# Shaping a minibinder against a DUF2384 protein

The target was a DUF2384 domain-containing protein from Emticicia.

Target sequence: MSEVMFLLFNQSVKNQSDLIELARTGIPKNAVVKMAKQLSFSGKELAIIINLSERTLQRYPDNKKLEKTASEKAIQLAKLYERGSEVWGDLERFKGWMRHPNPFLGSKTPLEILDTNFGFEMVLDEIGRIEHGILA

Starting binder: MKAEKRVLRTLKENFHFFSEEEIKELEELVEKDKEKAVEKLSEYIEERIRKGKGINDLLLIRIFYMASTIFTTNYEEIERKYKRLVEILEKR

Here is the predicted structure of the unmutated complex.
């Protein structure tokens, strides 16, 4: 289990079924906020990625379980950073890549397109090209 | 250094663009001076673009950018070299 996933869930995640159950049960707001701080996200950036308004997220009690969709986005975000940290060799280097305009993503940062599922797929595809080559 | 070696192995195994000698040189450079590794990779790719028939030129430029972001955090130099490669391709 990666350090990022451990911080998010504070427990062992062994398989895909565990992730599905976590999304259905809901991830506590304070776990998602703690993950976001570790990954250097602002509250605004986090809210956009998990598809909540910043105001709504701020109003939630610390122990409130996020909705299924927001919990899924938080899990996806954690998995993306776990993989990217592995591919780039360290988390800080991957953070840099995520925040730098990328000519192969229309000169947008990888971070700013995570507001859609298509953007997540595009970023994961780009990471995969680096890890496994550009063989499509 | 683990990530850099993985990238170079990927380039060696998945592409016909680089000789074993070229990959070995890049492996040595990433251990000594990552900025020189970026420079040398740029030179190898520029050479291919100038001689090539355009079959994989955009792929080569993409390889440069992606590998360089793993070798170094010097985005100013990566962007400068990337723009030069694009310029060479557009003029050809």
């Amino acid at each position: 289990m990666s350090e990022v996933m451990f911080l998010l869930f504070n427990q062992s995640v062994k398989n895909q079924s565990d992730l599905i159950e976590l999304a259905r049960t809901g991830i506590p707001k304070n776990a998602v906020v703690k993950m976001a701080k570790q990954l250097s996200f602002s509250g605004k950036e986090l809210a956009i990625i998990i598809n909540l308004s910043e105001r709504t997220l701020q109003r939630y009690p610390d122990n409130k379980k996020l909705e299924k969709t927001a919990s899924e986005k938080a899990i996806q975000l954690a998995k993306l950073y776990e993989r990217g940290s592995e591919v780039w060799g360290d988390l800080e280097r991957f953070k840099g890549w995520m925040r730098h305009p990328n000519p192969f993503l229309g000169s947008k940062t990888p971070l700013e397109i995570l507001d859609t599922n298509f953007g997540f797929e595009m970023v994961l595809d780009e990471i995969g090209r680096i890890e496994h080559g550009i063989l499509a | 250094m683990k990530a850099e070696k993985r990238v170079l192995r990927t380039l060696k195994e998945n592409f016909h663009f680089f000789s074993e000698e070229e990959i070995k040189e890049l492996e040595e450079l990433v251990e000594k001076d990552k900025e020189k590794a970026v420079e040398k990779l740029s030179e190898y790719i520029e050479e291919r673009i100038r001689k090539g028939k355009g079959i994989n030129d955009l792929l080569l430029i993409r390889i440069f950018y992606m590998a360089s972001t793993i070798f170094t955090t010097n985005y100013e130099e990566i962007e400068r070299k990337y723009k030069r490669l694009v310029e060479i391709l557009e003029k050809r």

All structures here are computed models of the complex, and every binding outcome is a prediction drawn from them, not a measurement.

## Along the binder's fourth helix

With L59->I, the binder was predicted to bind about as well as the starting design, which remained the incumbent. Leucine 59, in the binder's fourth helix, had rested against the target's I134, while isoleucine lay against neighboring L135. Trading one hydrophobic contact for another apparently made little difference.

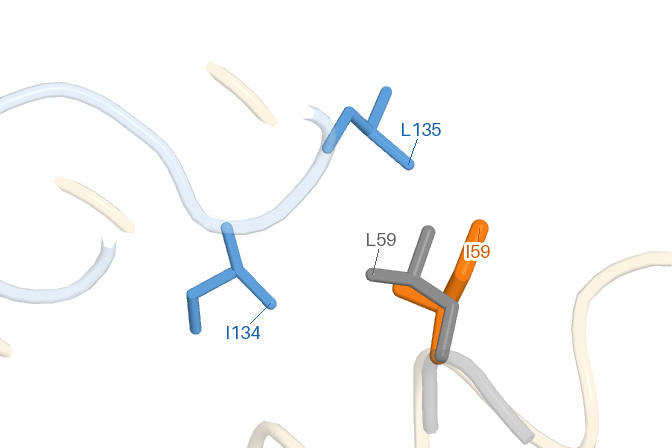
L59->I beside target I134 and L135, with the old side chain in gray, the new one in orange and target residues in blue. Throughout, dashed lines are the polar contacts of just the one model drawn; some don't hold up in repeat predictions, and the text doesn't count them.

Binding-wise, the variant combining I63->M, Y65->K and M66->D was impaired in the model, and it was dropped. In the same helix, M63 kept the contact with target I134 and added F104, while K65 kept a hydrogen bond to the target's P101 backbone but lost F104. M66 had nestled against target R129, I130 and I134. Aspartate hydrogen-bonded to target W97 and N102, but brought a negative charge beside I130 and the acidic E126, and the binder's R62 lost its salt bridge to E126. That charge was a plausible culprit, though the three mutations could not be separated.

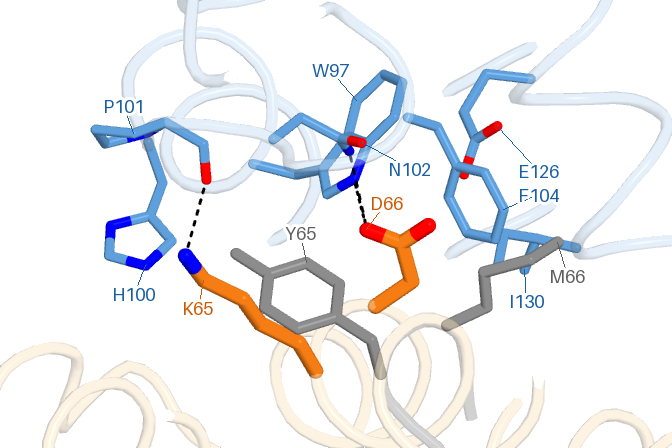
M66->D and Y65->K among target W97, P101, N102, F104, E126 and I130.

Next, I70->L was examined. Predicted binding was greatly diminished by it, so isoleucine stayed. At this fourth-helix position, both residues touched target W88 and I130 and made a backbone hydrogen bond to R93. The binder's T69 lost a hydrogen bond to W88, but the contacts offered little explanation for so large a drop. Isoleucine's branching close to the backbone may simply have fitted better.

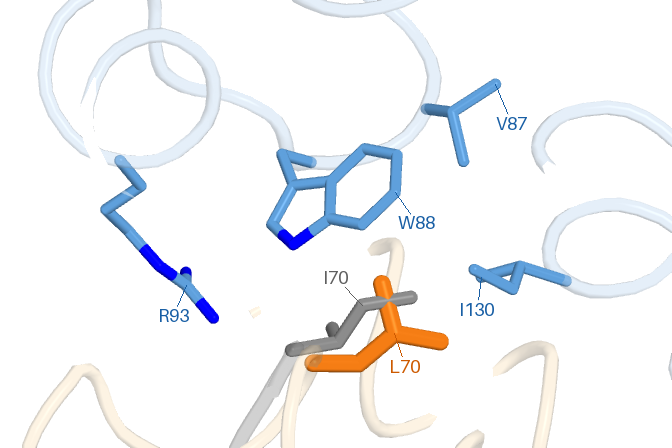
I70->L near target V87, W88, R93 and I130.

## Facing the target's H100 loop

The computed effect of Y75->W, E79->K and Y82->N on binding was strongly detrimental, and the incumbent stood. All three lay in the binder's fifth helix. W75 extended tyrosine's contact with target H100 to G96 and W97. However, K79 gave up glutamate's hydrogen bond to H100, and little N82 only grazed P103, where tyrosine had covered both P103 and F104. Hydrogen bonds from the binder's R6, Y65 and T69 also disappeared. Together, the losses seemed to outweigh anything the larger ring added.

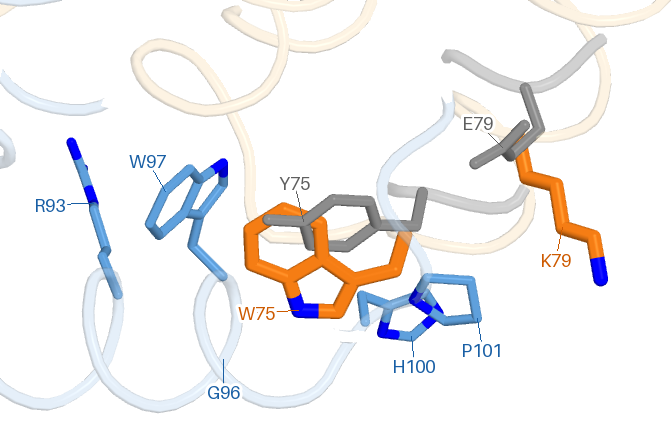
Y75->W and E79->K with target R93, G96, W97, H100 and P101.

Predicted binding after Y65->W was stronger, and this design became the incumbent. From the fourth helix, tyrosine had leaned on target P103 and F104 and hydrogen-bonded to the P101 backbone. Tryptophan gave up that bond, kept both packing partners and reached H100 as well. Its broad indole probably covered this patch of rings well enough to repay the lost polar contact.

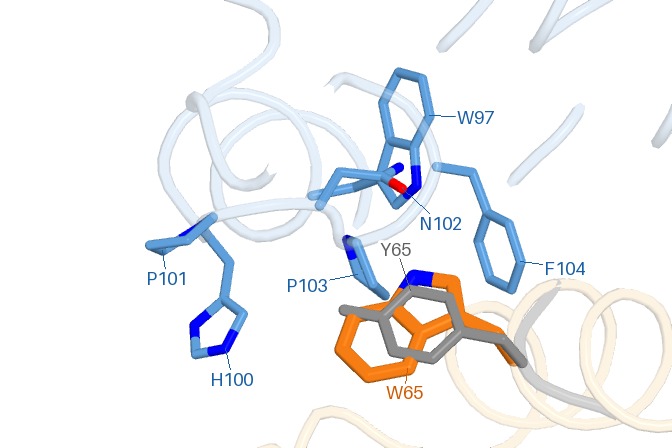
Y65->W against target W97 and the stretch from H100 to F104.

With V7->I, E79->K and Y82->K, the binder was expected to bind far less avidly, and none was kept. No reliable bound arrangement emerged, so only the old contacts could be read. V7, in the first helix, had hardly reached target I130, whereas E79 had hydrogen-bonded to H100 and Y82 had lain over P103 and F104. Lysine can neither accept glutamate's hydrogen bond nor supply a flat aromatic face. This second setback involving positions 79 and 82 suggested that at least one of them mattered.

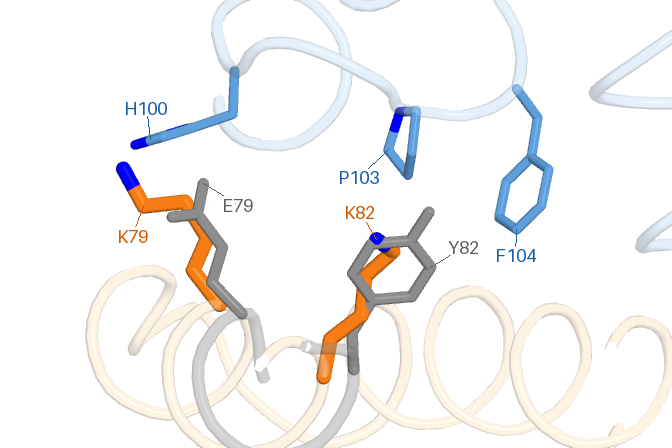
Y82->K and E79->K beside target H100, P103 and F104.

## Near the target's C-terminal end

Binding-wise, the R62->K variant was essentially unchanged in the prediction, and arginine was retained. Like arginine, lysine at this fourth-helix site touched target F104, formed a salt bridge with E126 and sat near the positive R129. Elsewhere, the binder's Y75 lost its hydrogen bond to target W97, and E79 its packing against H100, at no evident cost. Either long, positive side chain seemed to serve.

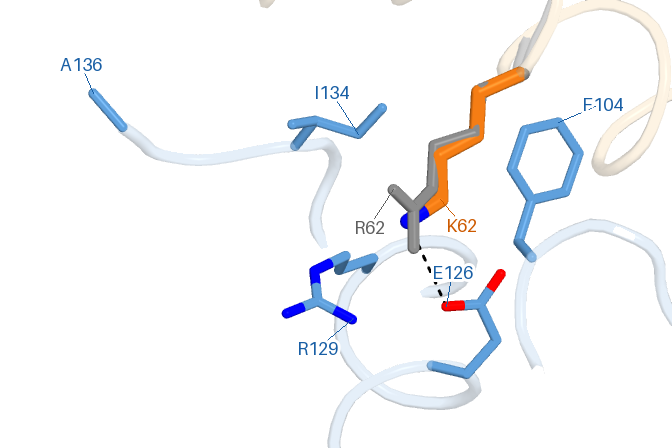
R62->K with target F104, E126, R129, I134 and A136.

Then F15->P was examined. Modeled binding was largely unaffected by it, and the incumbent stayed. From the loop after the binder's first helix, F15 had touched target G133 and L135, while proline made no lasting contact. The binder's F17 picked up L135, and its I63 and M66 met I134, which may have compensated. T69 again lost a hydrogen bond to target W88, suggesting that this loss alone could not explain the I70->L result.

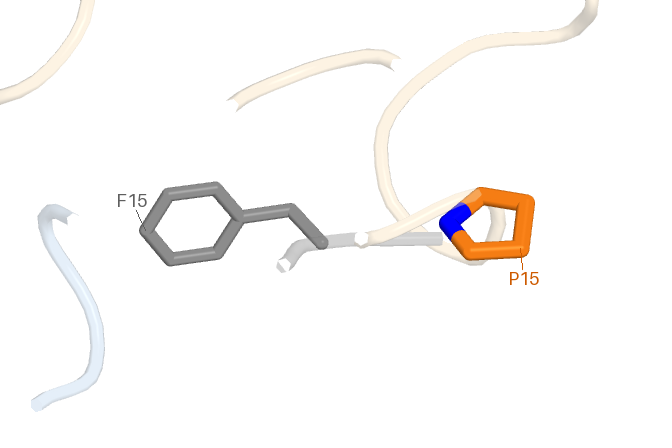
F15->P, with the old binder laid onto the new pose and no target residue near enough to draw.

The predicted effect of A3->G, F15->W and Y75->V on binding was severely detrimental, and the design was discarded. The model could not place it with confidence. In the incumbent, A3 in the first helix had touched target W88, F15 had met G133 and L135, and Y75 had lain against G96 and H100 while hydrogen-bonding to the W97 backbone. Glycine can loosen a helix, tryptophan needs extra room and valine has little reach, so any of the three might have contributed.

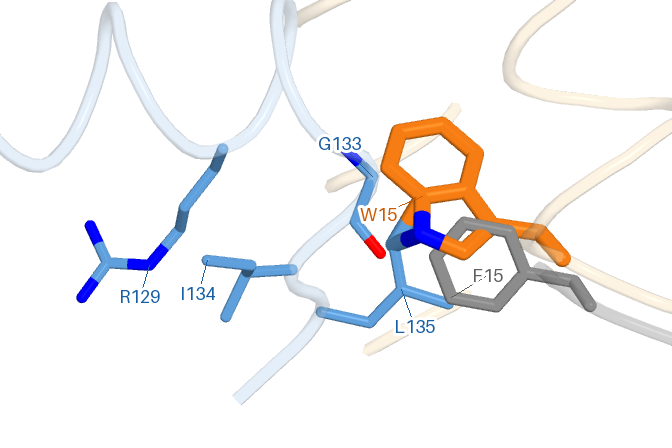
F15->W near target R129, G133, I134 and L135.

## Across from the target's W88, W97 and H100

Computed binding after W65->I was far weaker, with no dependable pose, so tryptophan remained. The binder's W65 had spanned target H100, P103 and F104. Isoleucine is also hydrophobic, but short and branched. Since both tyrosine and tryptophan had been accommodated, this site appeared to favor a broad ring over greasiness alone.

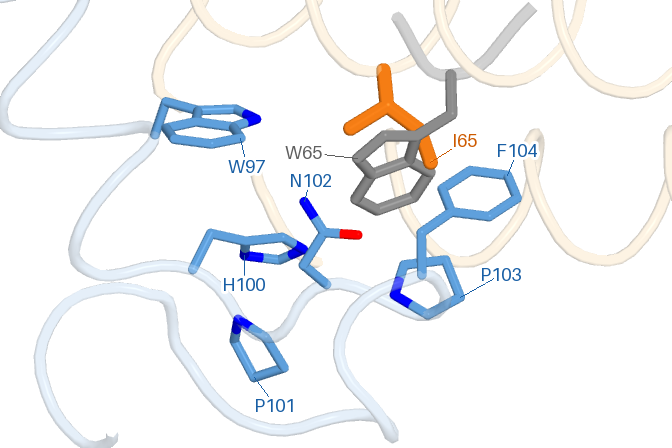
W65->I facing target W97, H100, P101, N102, P103 and F104.

With T69->I, I70->E and F71->Y, the binder was predicted to bind much less avidly, and the set was rejected. Its position on the target was too uncertain to interpret. These residues lay toward the end of the fourth helix, where T69 had hydrogen-bonded to target W88 and touched W97, I70 had sat against W88 and I130, and F71 had only brushed R93. Removing threonine's hydroxyl and putting a charge on a hydrophobic patch were both plausible causes, though neither was tested alone.

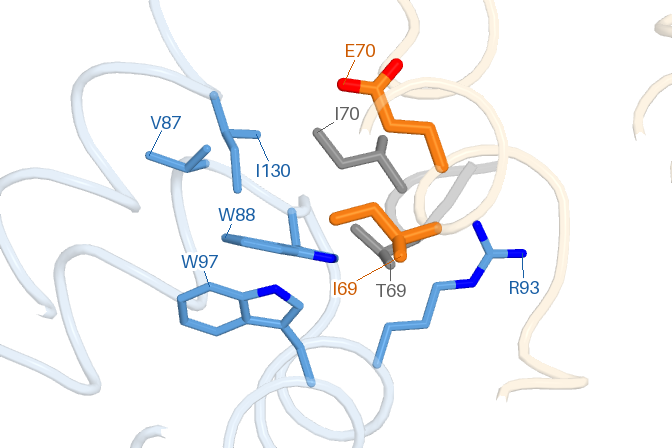
I70->E and T69->I with target V87, W88, R93, W97 and I130.

Binding-wise, the Y75->V variant was heavily impaired in the model, which found no trustworthy complex, and tyrosine was kept. Valine presumably could not reach from the fifth helix to target G96 and H100, and it had no hydroxyl to offer the W97 backbone. This mutation alone was thus enough to produce a drop like that of the earlier triple containing it, although its companions there were not thereby shown to be harmless.

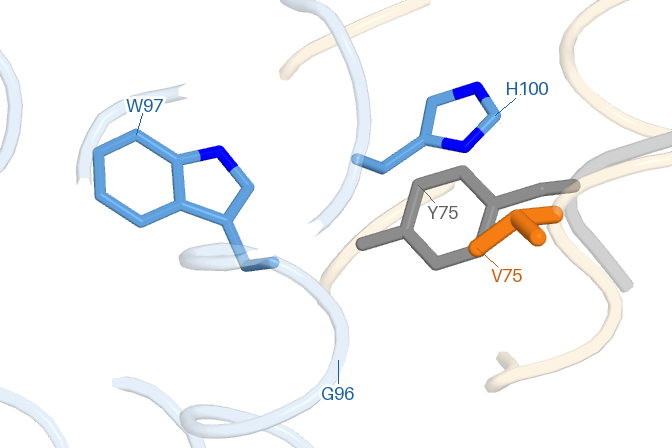
Y75->V opposite target G96, W97 and H100.

## From the target's I130 to A136, and the neighboring patches

Here L59->Y was examined. Predicted binding was more or less unaffected by it, and leucine stayed. Tyrosine met target L135 just as leucine had, while the binder's R62 gained contact with target R129 and its T69 lost a hydrogen bond to W88. With leucine, isoleucine and tyrosine all tolerated, position 59 seemed undemanding about shape.

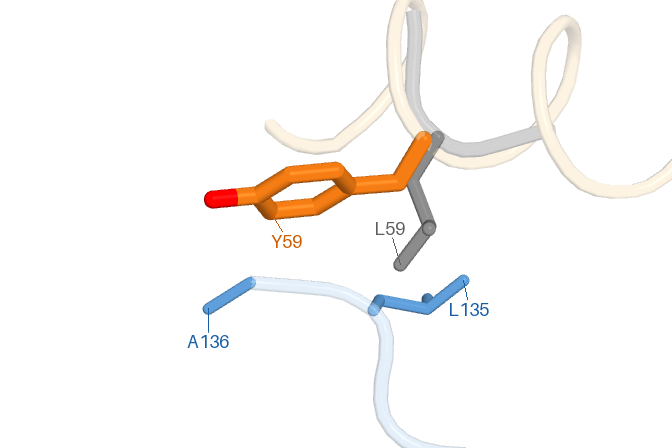
L59->Y beside target L135 and A136.

The modeled effect of T10->L, N14->R and K91->N on binding was favorable, and this design became the incumbent. In the binder's first helix, T10 and N14 had only skimmed the target around H132 and G133. L10 now pressed against both, and R14 touched G133 and hydrogen-bonded to the H132 backbone. Position 91, in the fifth helix, had no stable contact before or after.

The binder's R6 also exchanged a hydrogen bond to the target's E86 backbone for one to E131, and R62 gained one to the L135 backbone. Meanwhile, M66 lost contact with target R129, and I70 with I130. Longer side chains at 10 and 14 probably helped secure the target's tail, but no single mutation could be credited.

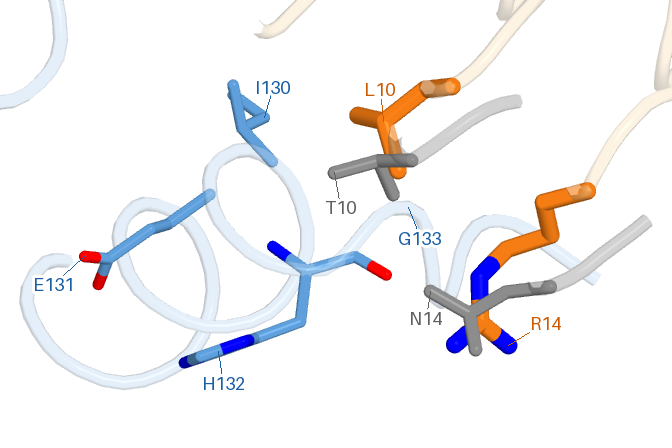
T10->L and N14->R against target I130, E131, H132 and G133.

Predicted binding after R62->K, now made on the new incumbent, was about the same, and arginine was again retained. Lysine preserved the contacts with target F104 and L135, including the hydrogen bond to the L135 backbone. It lost the salt bridge to E126 but also escaped the like charge of R129, and those changes may have offset each other.

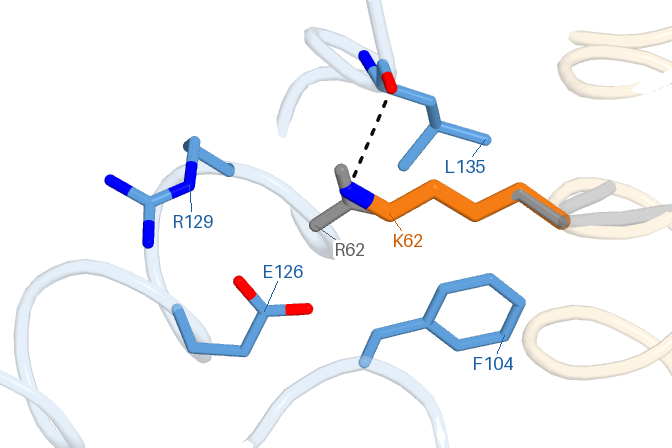
R62->K with target F104, E126, R129 and L135.

With R6->V, R62->K and I70->L, the binder was expected to bind far less avidly, and the incumbent held. From the first helix, R6 had hydrogen-bonded to the target backbone at V87, I130 and E131, whereas valine made no persistent contact. K62 lost target E126 and L135 while staying near R129. L70 kept isoleucine's contacts and added target I130, but the binder's L10 slipped off H132, and R14 and F15 off G133. Losing R6 may have loosened that whole edge. However, I70->L had already been very costly alone, so the share due to valine was unknown.

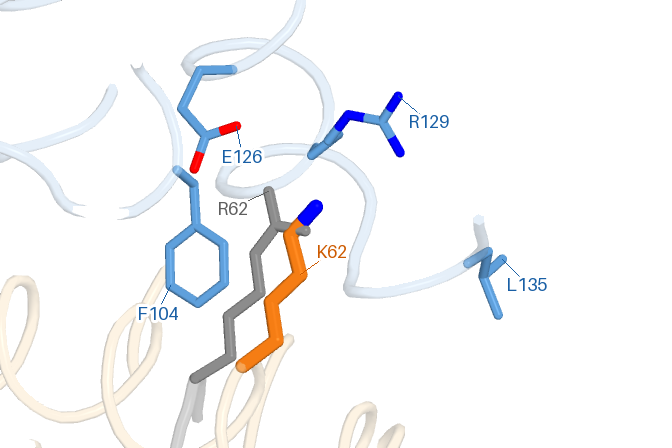
R62->K near target F104, E126, R129 and L135.

Binding-wise, the I63->A variant was impaired according to the model, and it was not adopted. Both residues at this fourth-helix position made only glancing contact with target L135, so direct contacts did not explain the decline. The binder's L10 did lose touch with target G133, hinting that isoleucine's bulk helped support nearby residues.

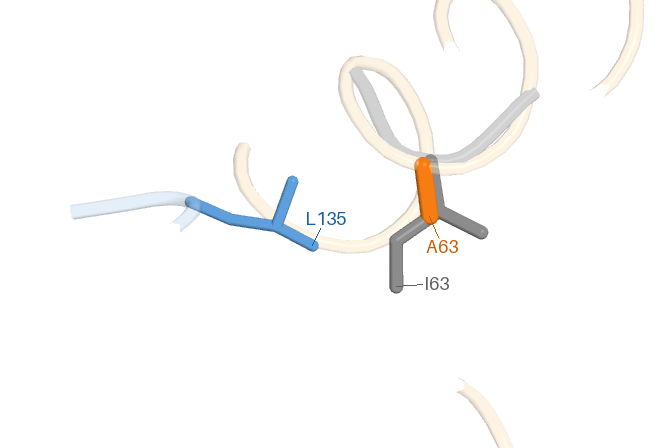
I63->A beside target L135.

Here L59->I, W65->L and F71->W, all in the fourth helix, were examined together. Predicted binding was diminished by them, and they were set aside. I59 kept target A136 but lost L135, and position 71 stayed at the fringe of R93. L65 still met target P103 and F104 but no longer reached H100. That fitted the apparent preference for a large ring at 65, although the other mutations might have shared the blame.

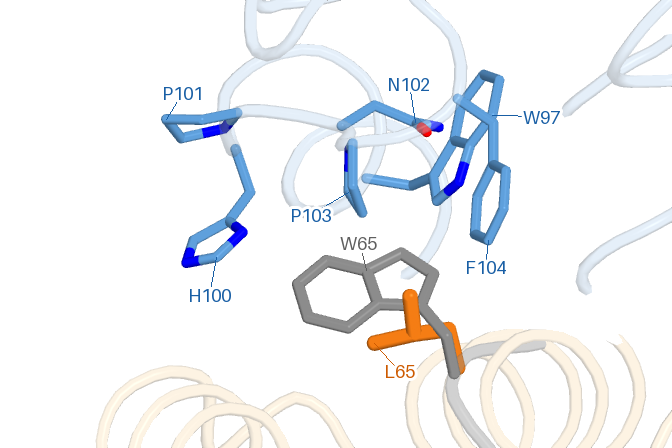
W65->L facing target W97 and residues H100 to F104.

## What the target wants from a binder

The best design carried T10->L, N14->R, Y65->W and K91->N. It was predicted to bind far better than the starting design, with a confidently modeled interface.

Final binder: MKAEKRVLRLLKERFHFFSEEEIKELEELVEKDKEKAVEKLSEYIEERIRKGKGINDLLLIRIFWMASTIFTTNYEEIERKYKRLVEILENR

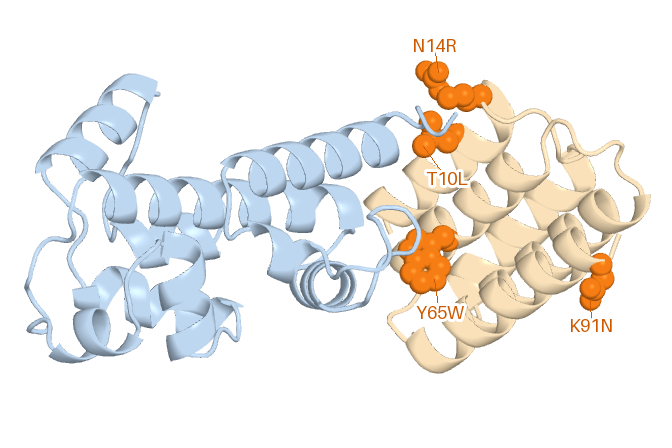
The whole final complex, with the target in pale blue, the binder in pale orange and side chains that differ from the start as orange spheres.

The predictions favored broad aromatic side chains around the target's H100 loop: tryptophan at binder position 65 against H100, P103 and F104, and tyrosine at 75 against G96 and H100. They also favored isoleucine at 70 beside target W88, where even leucine was costly, and more bulk than alanine at 63.

Evidence from combined mutations was less direct. It supported keeping the binder's R6 and T69 as hydrogen-bond partners, E79 beside target H100, Y82 over P103 and F104, and a hydrophobic M66 against I130. It also favored the long L10 and R14 at the target's H132 and G133. There was more freedom at binder positions 15 and 59, and position 62 accepted arginine or lysine.

The changes to avoid, by these predictions, were smaller aliphatic side chains at 65 or 75, reshaping position 70, and probably placing charges at 66, 70 or 82, where the target offered largely nonpolar surfaces.